# Fitting a minibinder to a strand surface of holo-[acyl-carrier-protein] synthase

A lone phenylalanine lies among the valines and serines of this site, offering a broad, nonpolar ring on a surface made mostly of strands. The target was holo-[acyl-carrier-protein] synthase from Chloroflexota, possibly a single domain of it, and the binder was a three-helix miniprotein of 74 residues. All structures and outcomes here were computed rather than measured, and real binding may differ.

Target sequence: MKIASGVDLVEIERFESALSRHGNRLLERVFTTAELEEAGNHPASLAARFAAKEAVAKALGTGIGPVSWREIEIRRGSARQPLLSLHGAAAQLSADLGLVHWSISLSHSQETAVAVAFAVGD

Starting binder: NNRKKIYKALEKIKKKEKKEIKKTKDEDEKLLRKAAIRALEIAAKKYGDNPTVKFFYKLGEMAKKEMKKLLAAR

The predicted pose of the binder on its target:
Amino acid sequence: MKIASGVDLVEIERFESALSRHGNRLLERVFTTAELEEAGNHPASLAARFAAKEAVAKALGTGIGPVSWREIEIRRGSARQPLLSLHGAAAQLSADLGLVHWSISLSHSQETAVAVAFAVGD
Amino acid sequence: NNRKKIYKALEKIKKKEKKEIKKTKDEDEKLLRKAAIRALEIAAKKYGDNPTVKFFYKLGEMAKKEMKKLLAAR
Repeated sequence: MKIASGVDLVEIERFESALSRHGNRLLERVFTTAELEEAGNHPASLAARFAAKEAVAKALGTGIGPVSWREIEIRRGSARQPLLSLHGAAAQLSADLGLVHWSISLSHSQETAVAVAFAVGD
Repeated sequence: NNRKKIYKALEKIKKKEKKEIKKTKDEDEKLLRKAAIRALEIAAKKYGDNPTVKFFYKLGEMAKKEMKKLLAAR
């Protein structure tokens, strides 16, 4: 049994400043079209997904770099629960590590977004 | 059995997270890492014999609950 975890915390004001400075290039570099459609232009929601992507990358053992932001896609299910889709290098790495099942949790306050990722495999 | 495998993996994660807790000066990050460990412990105790979709669903619920406590305390 293998279990992996990752956590991340993002200060929303700092994230907003980066969005203001870099505009749509940052949004498109980090988020898929589907993620942007779901989150709208809500900084807290985007910051929470950003934290979730970081948490997943940490659970994979690499951080962002060897895997890219858009390869770690955080969507909403029919019950509004977060759903993880891994693509490209991130998907391959998860498979290589034998990490089969993922659990993603994210939340935010007015100031802070947090995320925790777990994965398990045999 | 599956419970033994989960507890072995849990000990590895706890050791890793304790190292990260010592390295960080951010108290909120420390609390978040402790919340992740506690969610794992609760799920392993209740569902460790059969790590299934239910185990991961419960793990996600427990992590969300602990994160909400962290955010509310700020």

At the start, binder helix 1 lay by the target's Met1, Ile3 and Ser5, and helix 2 covered Val7, Val116 and that phenylalanine, Phe118. Helix 3 followed the target from His101 to Ser109. A script chose the replacements, always in the binder, and each variant was compared with the best design so far.

## L40I/F56M/G60N

Binder Leu40 rested on target Phe118, and Phe56 on His101, Ser103 and Val120. Gly60 hydrogen-bonded through its backbone to target Ser103 and Ser105.

The modelled interface was probably less stable, and the starting design stayed. Ile40 kept its contact, Met56 also reached target Trp102 and Phe118, and Asn60 added a hydrogen bond to the Ile104 backbone. These gains did not explain the apparent decline.

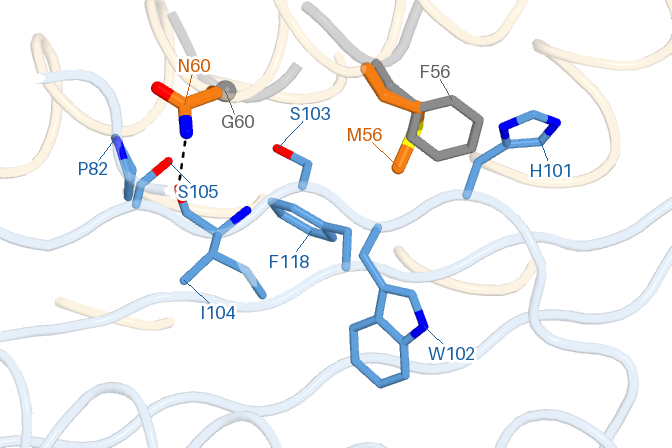
F56M and G60N near target Ser103, Ile104, Ser105 and Phe118, with old side chains gray, new ones orange and target residues blue. In every panel, a dashed line is a polar contact in that particular model; the description keeps to bonds found in a majority of the models.

## I6L/R74K

Binder Ile6 touched target Met1. The terminal Arg74 made a salt bridge with target Glu11 and both packed against and hydrogen-bonded to Thr112.

Against the target, this form was predicted to perform better, and it became the best design so far. Leu6 still met Met1, while Lys74 kept only the packing on Thr112. The salt bridge thus seemed dispensable, perhaps because exposed ion pairs compete with water, but the source of the gain was unclear.

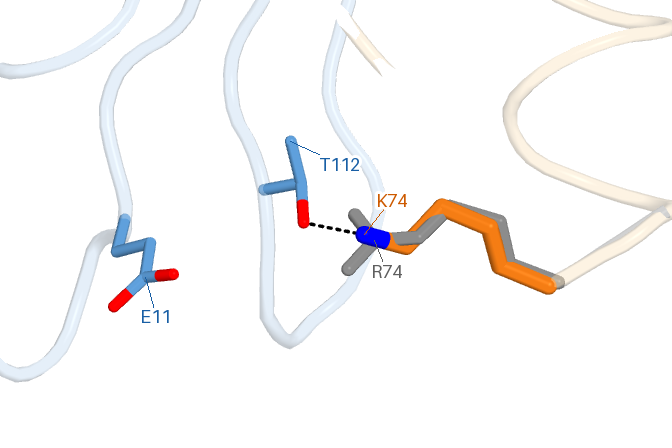
R74K beside target Glu11 and Thr112.

## A36L/K74R

Binder Ala36, in helix 2, touched target Val116, and Lys74 lay against Thr112.

Our model suggested that the pair greatly hindered recognition. It found no reliable placement for the binder, leaving no contacts to interpret, and the variant was dropped.

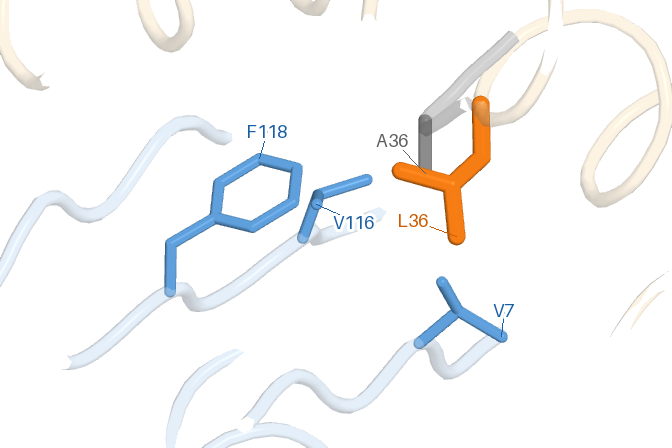
A36L with target Val7, Val116 and Phe118.

## K23E/A36L/K74R

The same pair was joined by a charge reversal at binder Lys23, which had no lasting contact with the target.

With these replacements, predicted affinity fell sharply. Leu36 reached target Val7 and Phe118, Arg74 regained Glu11, and Glu23 stayed clear. Binder Gly60 lost its backbone bond to target Ser103, and Arg33 sat near the like-charged target Lys58. Restoring the salt bridge was evidently not enough.

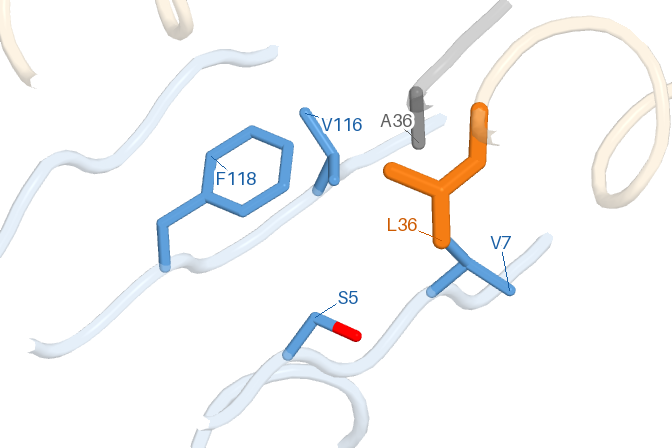
A36L among target Ser5, Val7, Val116 and Phe118.

## E17M/A36L/N50L

Binder Glu17 hydrogen-bonded to target Ser5, Ala36 touched Val116, and the loop residue Asn50 had no steady partner.

The predicted interface was far more stable, and this became the best design so far, retaining Leu6 and Lys74. Leu36 packed on target Val7 and Val116, Met17 grazed Val7 and Phe118, and Leu50 remained off the target. Binder Ile13 gained Phe118, and Lys16 bonded to the target's Ser5 backbone.

Removing a charge beside a greasy patch while filling it with leucine plausibly helped. Yet A36L had also appeared in two poor variants, both with Glu17 and Arg74, so its value probably depended on context.

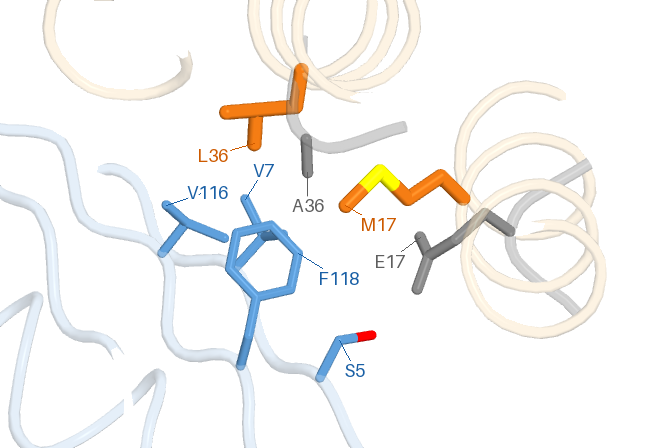
A36L and E17M near target Ser5, Val7, Val116 and Phe118.

## A9F/F56W

Binder Ala9 touched target Met1 and Ile3. Phe56 now lay against target Ile3, Phe118 and Val120, with a backbone bond to Ser103.

This form performed far worse in the model than the best design so far. Phe9 kept only Ile3, while Trp56 gained Ser103 and Ala119 packing but lost Ile3 and the backbone bond. Binder Ile13 also left target Ile3 and Ser5, suggesting that the added bulk displaced helix 1.

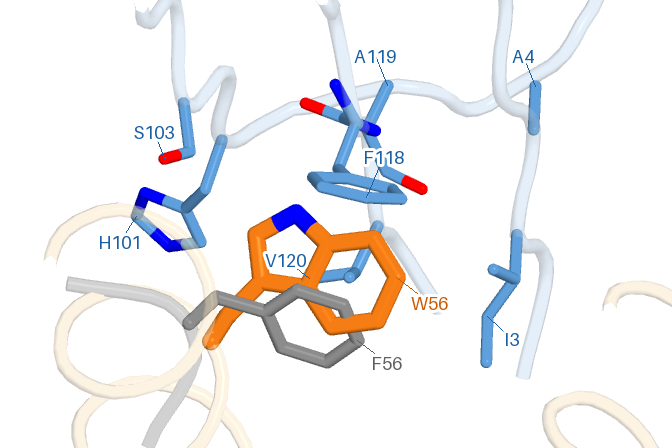
F56W with target Ile3, Ser103, Phe118, Ala119 and Val120.

## L36I/L40A/K68L

Binder Leu36 covered target Val7 and Val116, Leu40 met Phe118, and Lys68 brushed Ser107.

The model indicated much poorer recognition. Ile36 added Phe118 and Leu68 found target Val114, but Ala40 no longer reached the target. Binder Met67 lost target Ser105 and Leu106, and Leu32 lost Val114, so the cost may have come from loosened packing nearby.

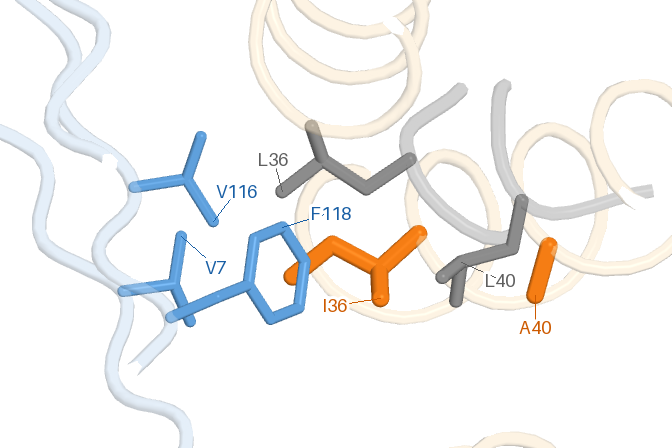
L36I and L40A facing target Val7, Val116 and Phe118.

## K12E/K16E/G60Y

Binder Lys12 lay on target Ile3, Lys16 bonded to the Ser5 backbone, and Gly60 bonded through its own backbone to Ser105.

Expected affinity dropped steeply. Glu12 kept Ile3, and Tyr60 reached target Gln81 and Pro82 while bonding to Ser103 and Ser105. Glu16, however, lost the hydrogen bond, as expected for a carboxylate that cannot donate one. Helix 1 loosened elsewhere too, which may have outweighed the tyrosine's contacts.

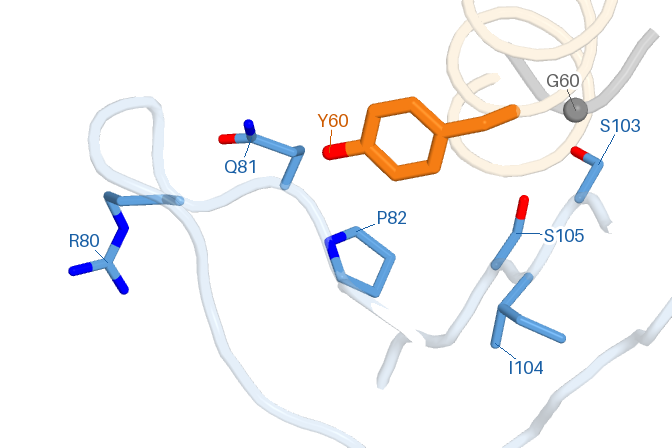
G60Y near target Gln81, Pro82, Ser103 and Ser105.

## F56W/L71H

Binder Phe56 sat on target Ile3, Phe118 and Val120, while Leu71 nestled among Ser107, His108, Ser109, Thr112 and Val114.

The computed interface was much less stable. His71 hydrogen-bonded to target Ser107, Thr112 and the Ser109 backbone, and Trp56 to the Phe118 backbone. As with the earlier tryptophan, both residue 56 and binder Ile13 lost target Ile3. The new polar bonds apparently did not repay the disturbed packing.

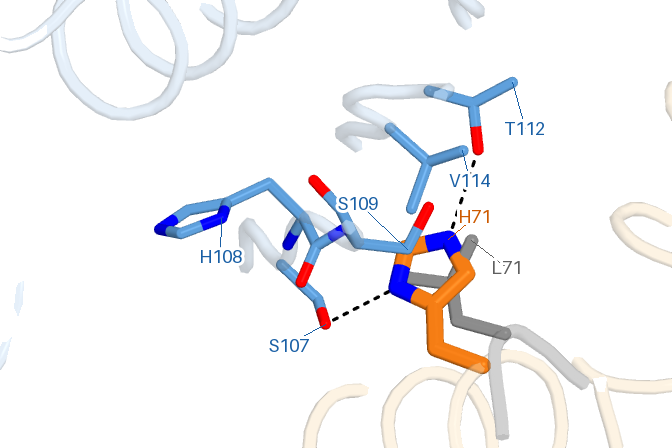
L71H among target Ser107, His108, Ser109, Thr112 and Val114.

## L36R/K68A

Binder Leu36 lay on target Val7 and Val116, and Lys68 only skimmed Ser107.

This form was predicted to fare far worse. Ala68 made no steady contact. Arg36 kept both valines, added Phe118 and bonded to target Ser5, but binder Ile13 and Lys16 lost their hold on Ser5. A long, charged side chain in this nonpolar patch probably crowded helix 1 and was costly to bury.

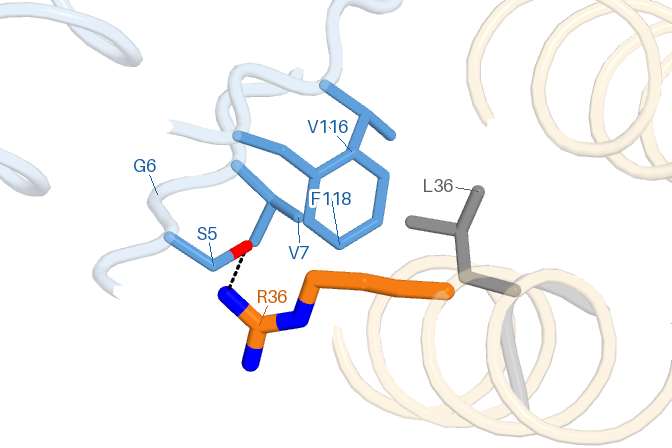
L36R with target Ser5, Val7, Val116 and Phe118.

## E29M/F56M/K64H

Binder Glu29 grazed target Leu9, Lys64 grazed Ser105 and Leu106, and Phe56 bridged Ile3, Phe118 and Val120.

Our model pointed to a large loss of recognition. Met29 packed on target Val7 and Leu9, and His64 bonded to the Leu106 backbone. Met56 spread toward His101 and Trp102 but left Ile3. Binder Leu32 lost Leu9 and Arg33 lost Val7, so new contacts may merely have displaced better ones.

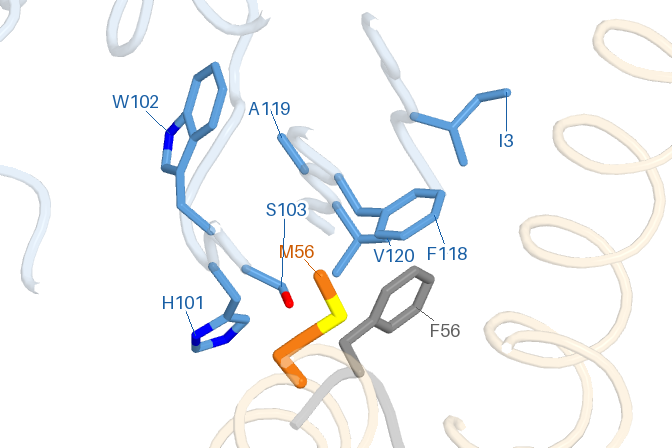
F56M with target Ile3, His101, Trp102, Phe118 and Val120.

## K16R/M67L

Binder Lys16 bonded to the target's Ser5 backbone. Met67 stretched across target Ser105, Leu106, Val114, Ala115 and Val116.

Although both replacements were conservative, predicted affinity fell a long way. Arg16 had no steady partner, and Leu67 touched only Val114. Branched leucine probably lacked methionine's reach across the two strands, though the lost hydrogen bond could also have mattered.

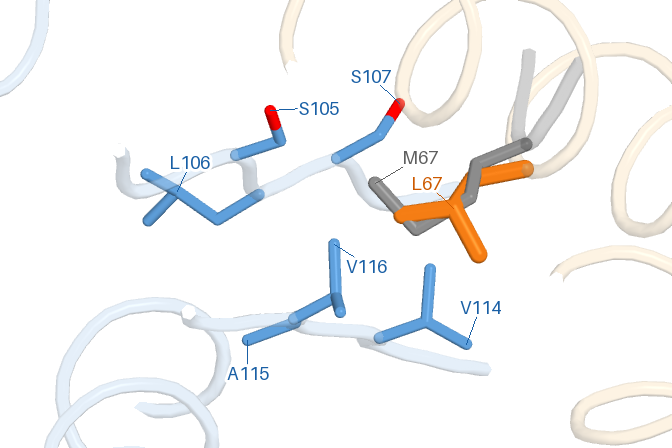
M67L over target Ser105, Leu106, Val114, Ala115 and Val116.

## K12E/E29K/L59I

Binder Lys12 touched target Ile3, Glu29 lightly met Leu9, and Leu59 rested on Phe118.

The interface was modelled as far less stable. Glu12 left the target, while Lys29 and Ile59 kept their predecessors' contacts. Binder Ala9 lost target Met1 and Arg33 lost Val7. A small shift in seating was possible, but the contacts did not single out a cause.

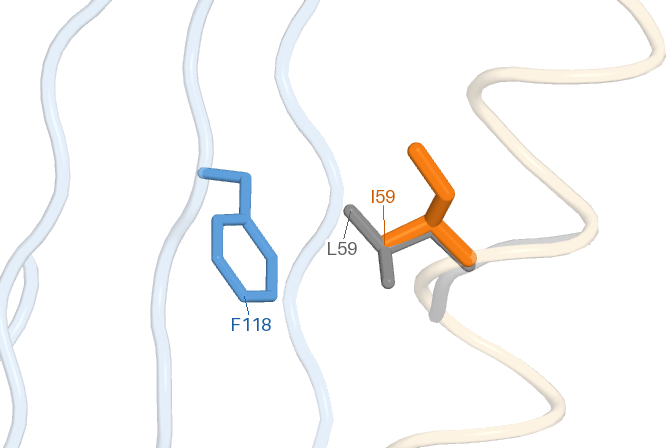
L59I against target Phe118.

## L6I/E29D

Binder Leu6 and Glu29 made only glancing contact, with target Met1 and Leu9 respectively.

The form performed much worse in the prediction. Both light contacts remained, although binder Ala9 lost target Met1 and Leu71 lost Val114. Isoleucine and aspartate favor helices less than leucine and glutamate do, but the contacts themselves hardly explained so large a drop.

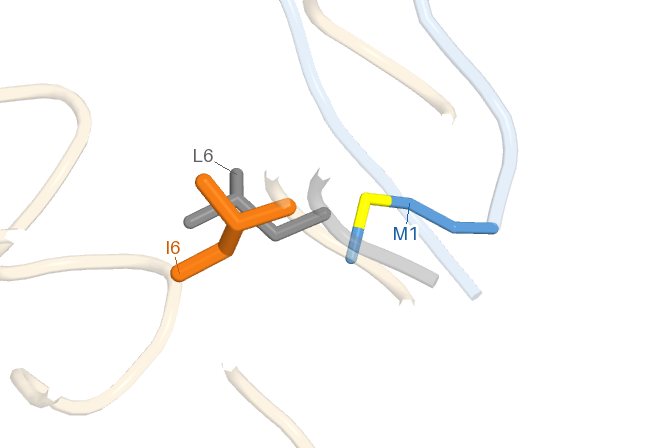
L6I beside target Met1.

## L32I/L59E/A63F

Binder Leu32 packed on target Val7, Leu9 and Val114, and Leu59 on Phe118. Ala63 lay just within reach of target Ser105, Val116 and Phe118.

The model suggested severely impaired recognition and could not place the binder with confidence. A charge against Phe118 or a large ring in alanine's space could each have been responsible, and the isoleucine could not be excluded.

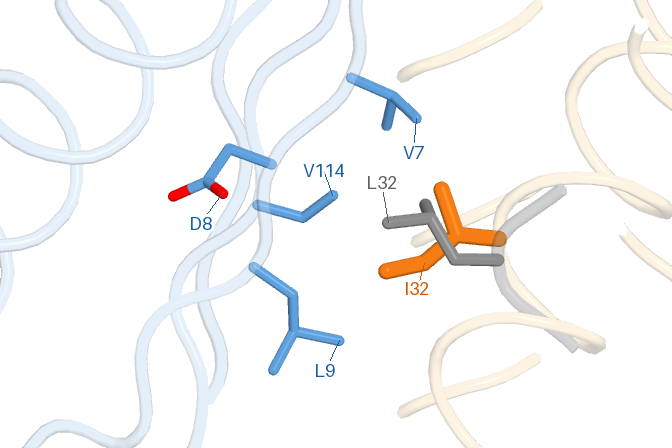
L32I with target Val7, Asp8, Leu9 and Val114.

## L40V/K64I

Binder Leu40 touched target Phe118, and Lys64 brushed Ser105 and Leu106.

Predicted affinity held about steady, and the best design so far was retained. Val40 lost contact, but binder Leu36 moved onto Phe118. Ile64 covered target Ser105, Leu106, Val114, Ala115 and Val116, while binder Met67 left Ser105 and gained Val7. The nonpolar surface seemed to have been shared out differently for no net gain.

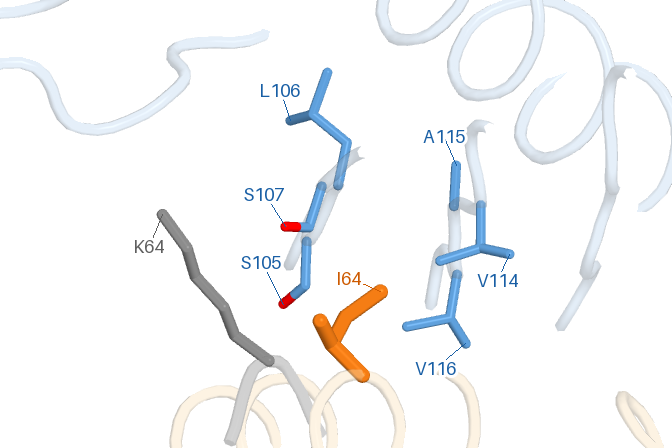
K64I over target Ser105, Leu106, Val114, Ala115 and Val116.

## K12R/I13Y/L59V

Binder Lys12 touched target Ile3, Ile13 spanned Ile3, Ser5 and Phe118, and Leu59 also met Phe118.

The predicted interface was far less stable. Arg12 bonded to the target's Met1 backbone, and Val59 kept Phe118. Tyr13 bonded to Ser5 but abandoned Phe118, while binder Lys16 lost its Ser5 bond and Leu32 lost Leu9 and Val114. The tyrosine may have unseated the binder, a cost that a new salt bridge from binder Glu29 to target Lys58 did not offset.

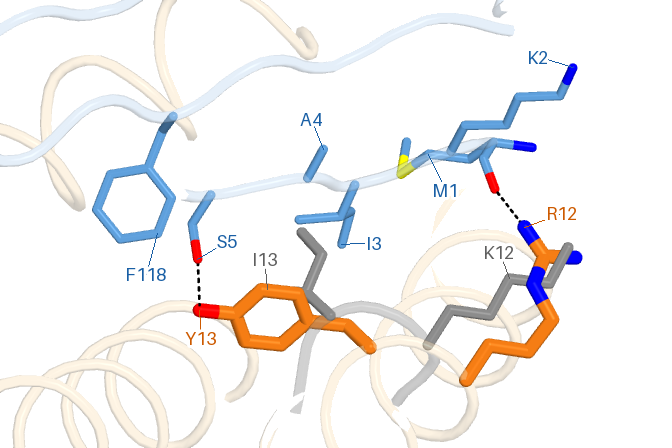
I13Y and K12R near target Met1, Ile3, Ser5 and Phe118, with the old binder laid onto the new pose.

## E29K/F56M/L71V

Binder Glu29 skimmed target Leu9, Phe56 covered Ile3, Phe118 and Val120, and Leu71 sat by the Ser109 loop.

Against the target, this form was computed to do far worse. Lys29 still grazed Leu9, Met56 again lacked Ile3, and Val71 lost Ser107 and Thr112. Valine was probably too short to fill leucine's place, though its effect was not isolated.

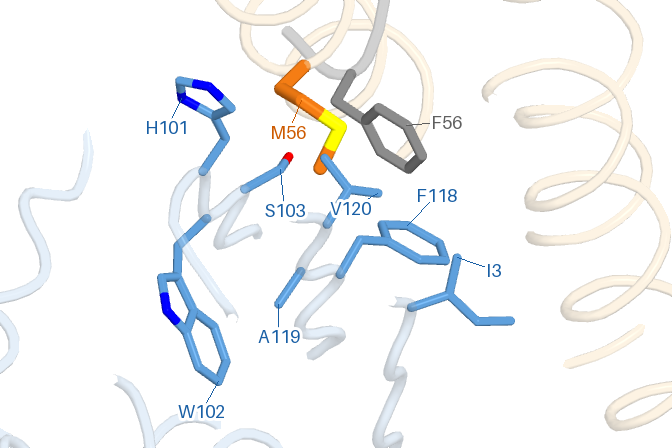
F56M with target Ile3, Ser103, Phe118, Ala119 and Val120.

## F56Q/K64E

Binder Phe56 packed on target Ile3, Phe118 and Val120, while Lys64 lay at the edge of Ser105 and Leu106.

Our model suggested much weaker recognition, with the binder in a different pose. Gln56 bonded to the target's Leu9 backbone, and Glu64 brushed Ser5. Losing the aromatic anchor, perhaps together with the charge reversal, likely undid the original fit.

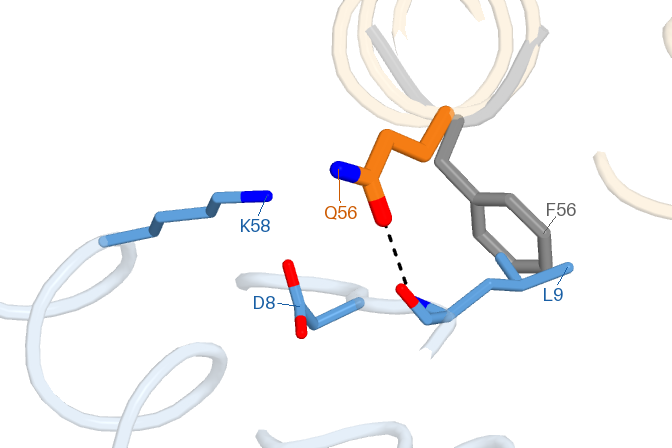
F56Q with target Asp8, Leu9 and Lys58, the old binder laid onto the new pose.

## What the target wanted from a binder

The best design overall carried I6L/E17M/A36L/N50L/R74K. It was predicted to be far better than the start, with a confidently modelled interface.

Final binder: NNRKKLYKALEKIKKKMKKEIKKTKDEDEKLLRKALIRALEIAAKKYGDLPTVKFFYKLGEMAKKEMKKLLAAK

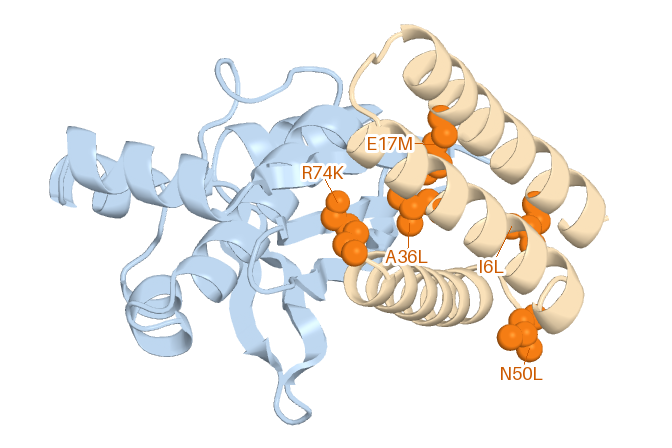
The final complex, with the target pale blue, the binder pale orange and side chains that differ from the start as orange spheres.

The predictions favored close nonpolar packing across the target's strands. Binder Ile13, Leu40, Phe56 and Leu59 surrounded target Phe118, while Leu32 and Leu36 covered Val7 and its neighbors. Position 56 did best as phenylalanine, which also reached target Ile3. Flexible Met67 spanned two strands, and Leu71 fitted beside the target's Ser109 loop. Position 40 could be shortened when Ile64 came with it.

The favored design kept small residues at binder positions 9, 60 and 63, a nonpolar one at 17, and Lys16 as a donor to the target's Ser5 backbone. The predictions argued against charges in the nonpolar center, larger rings at 9, 13 or 56, and trading established packing for extra hydrogen bonds or salt bridges. Because every variant combined replacements, these preferences remained inferences about combinations.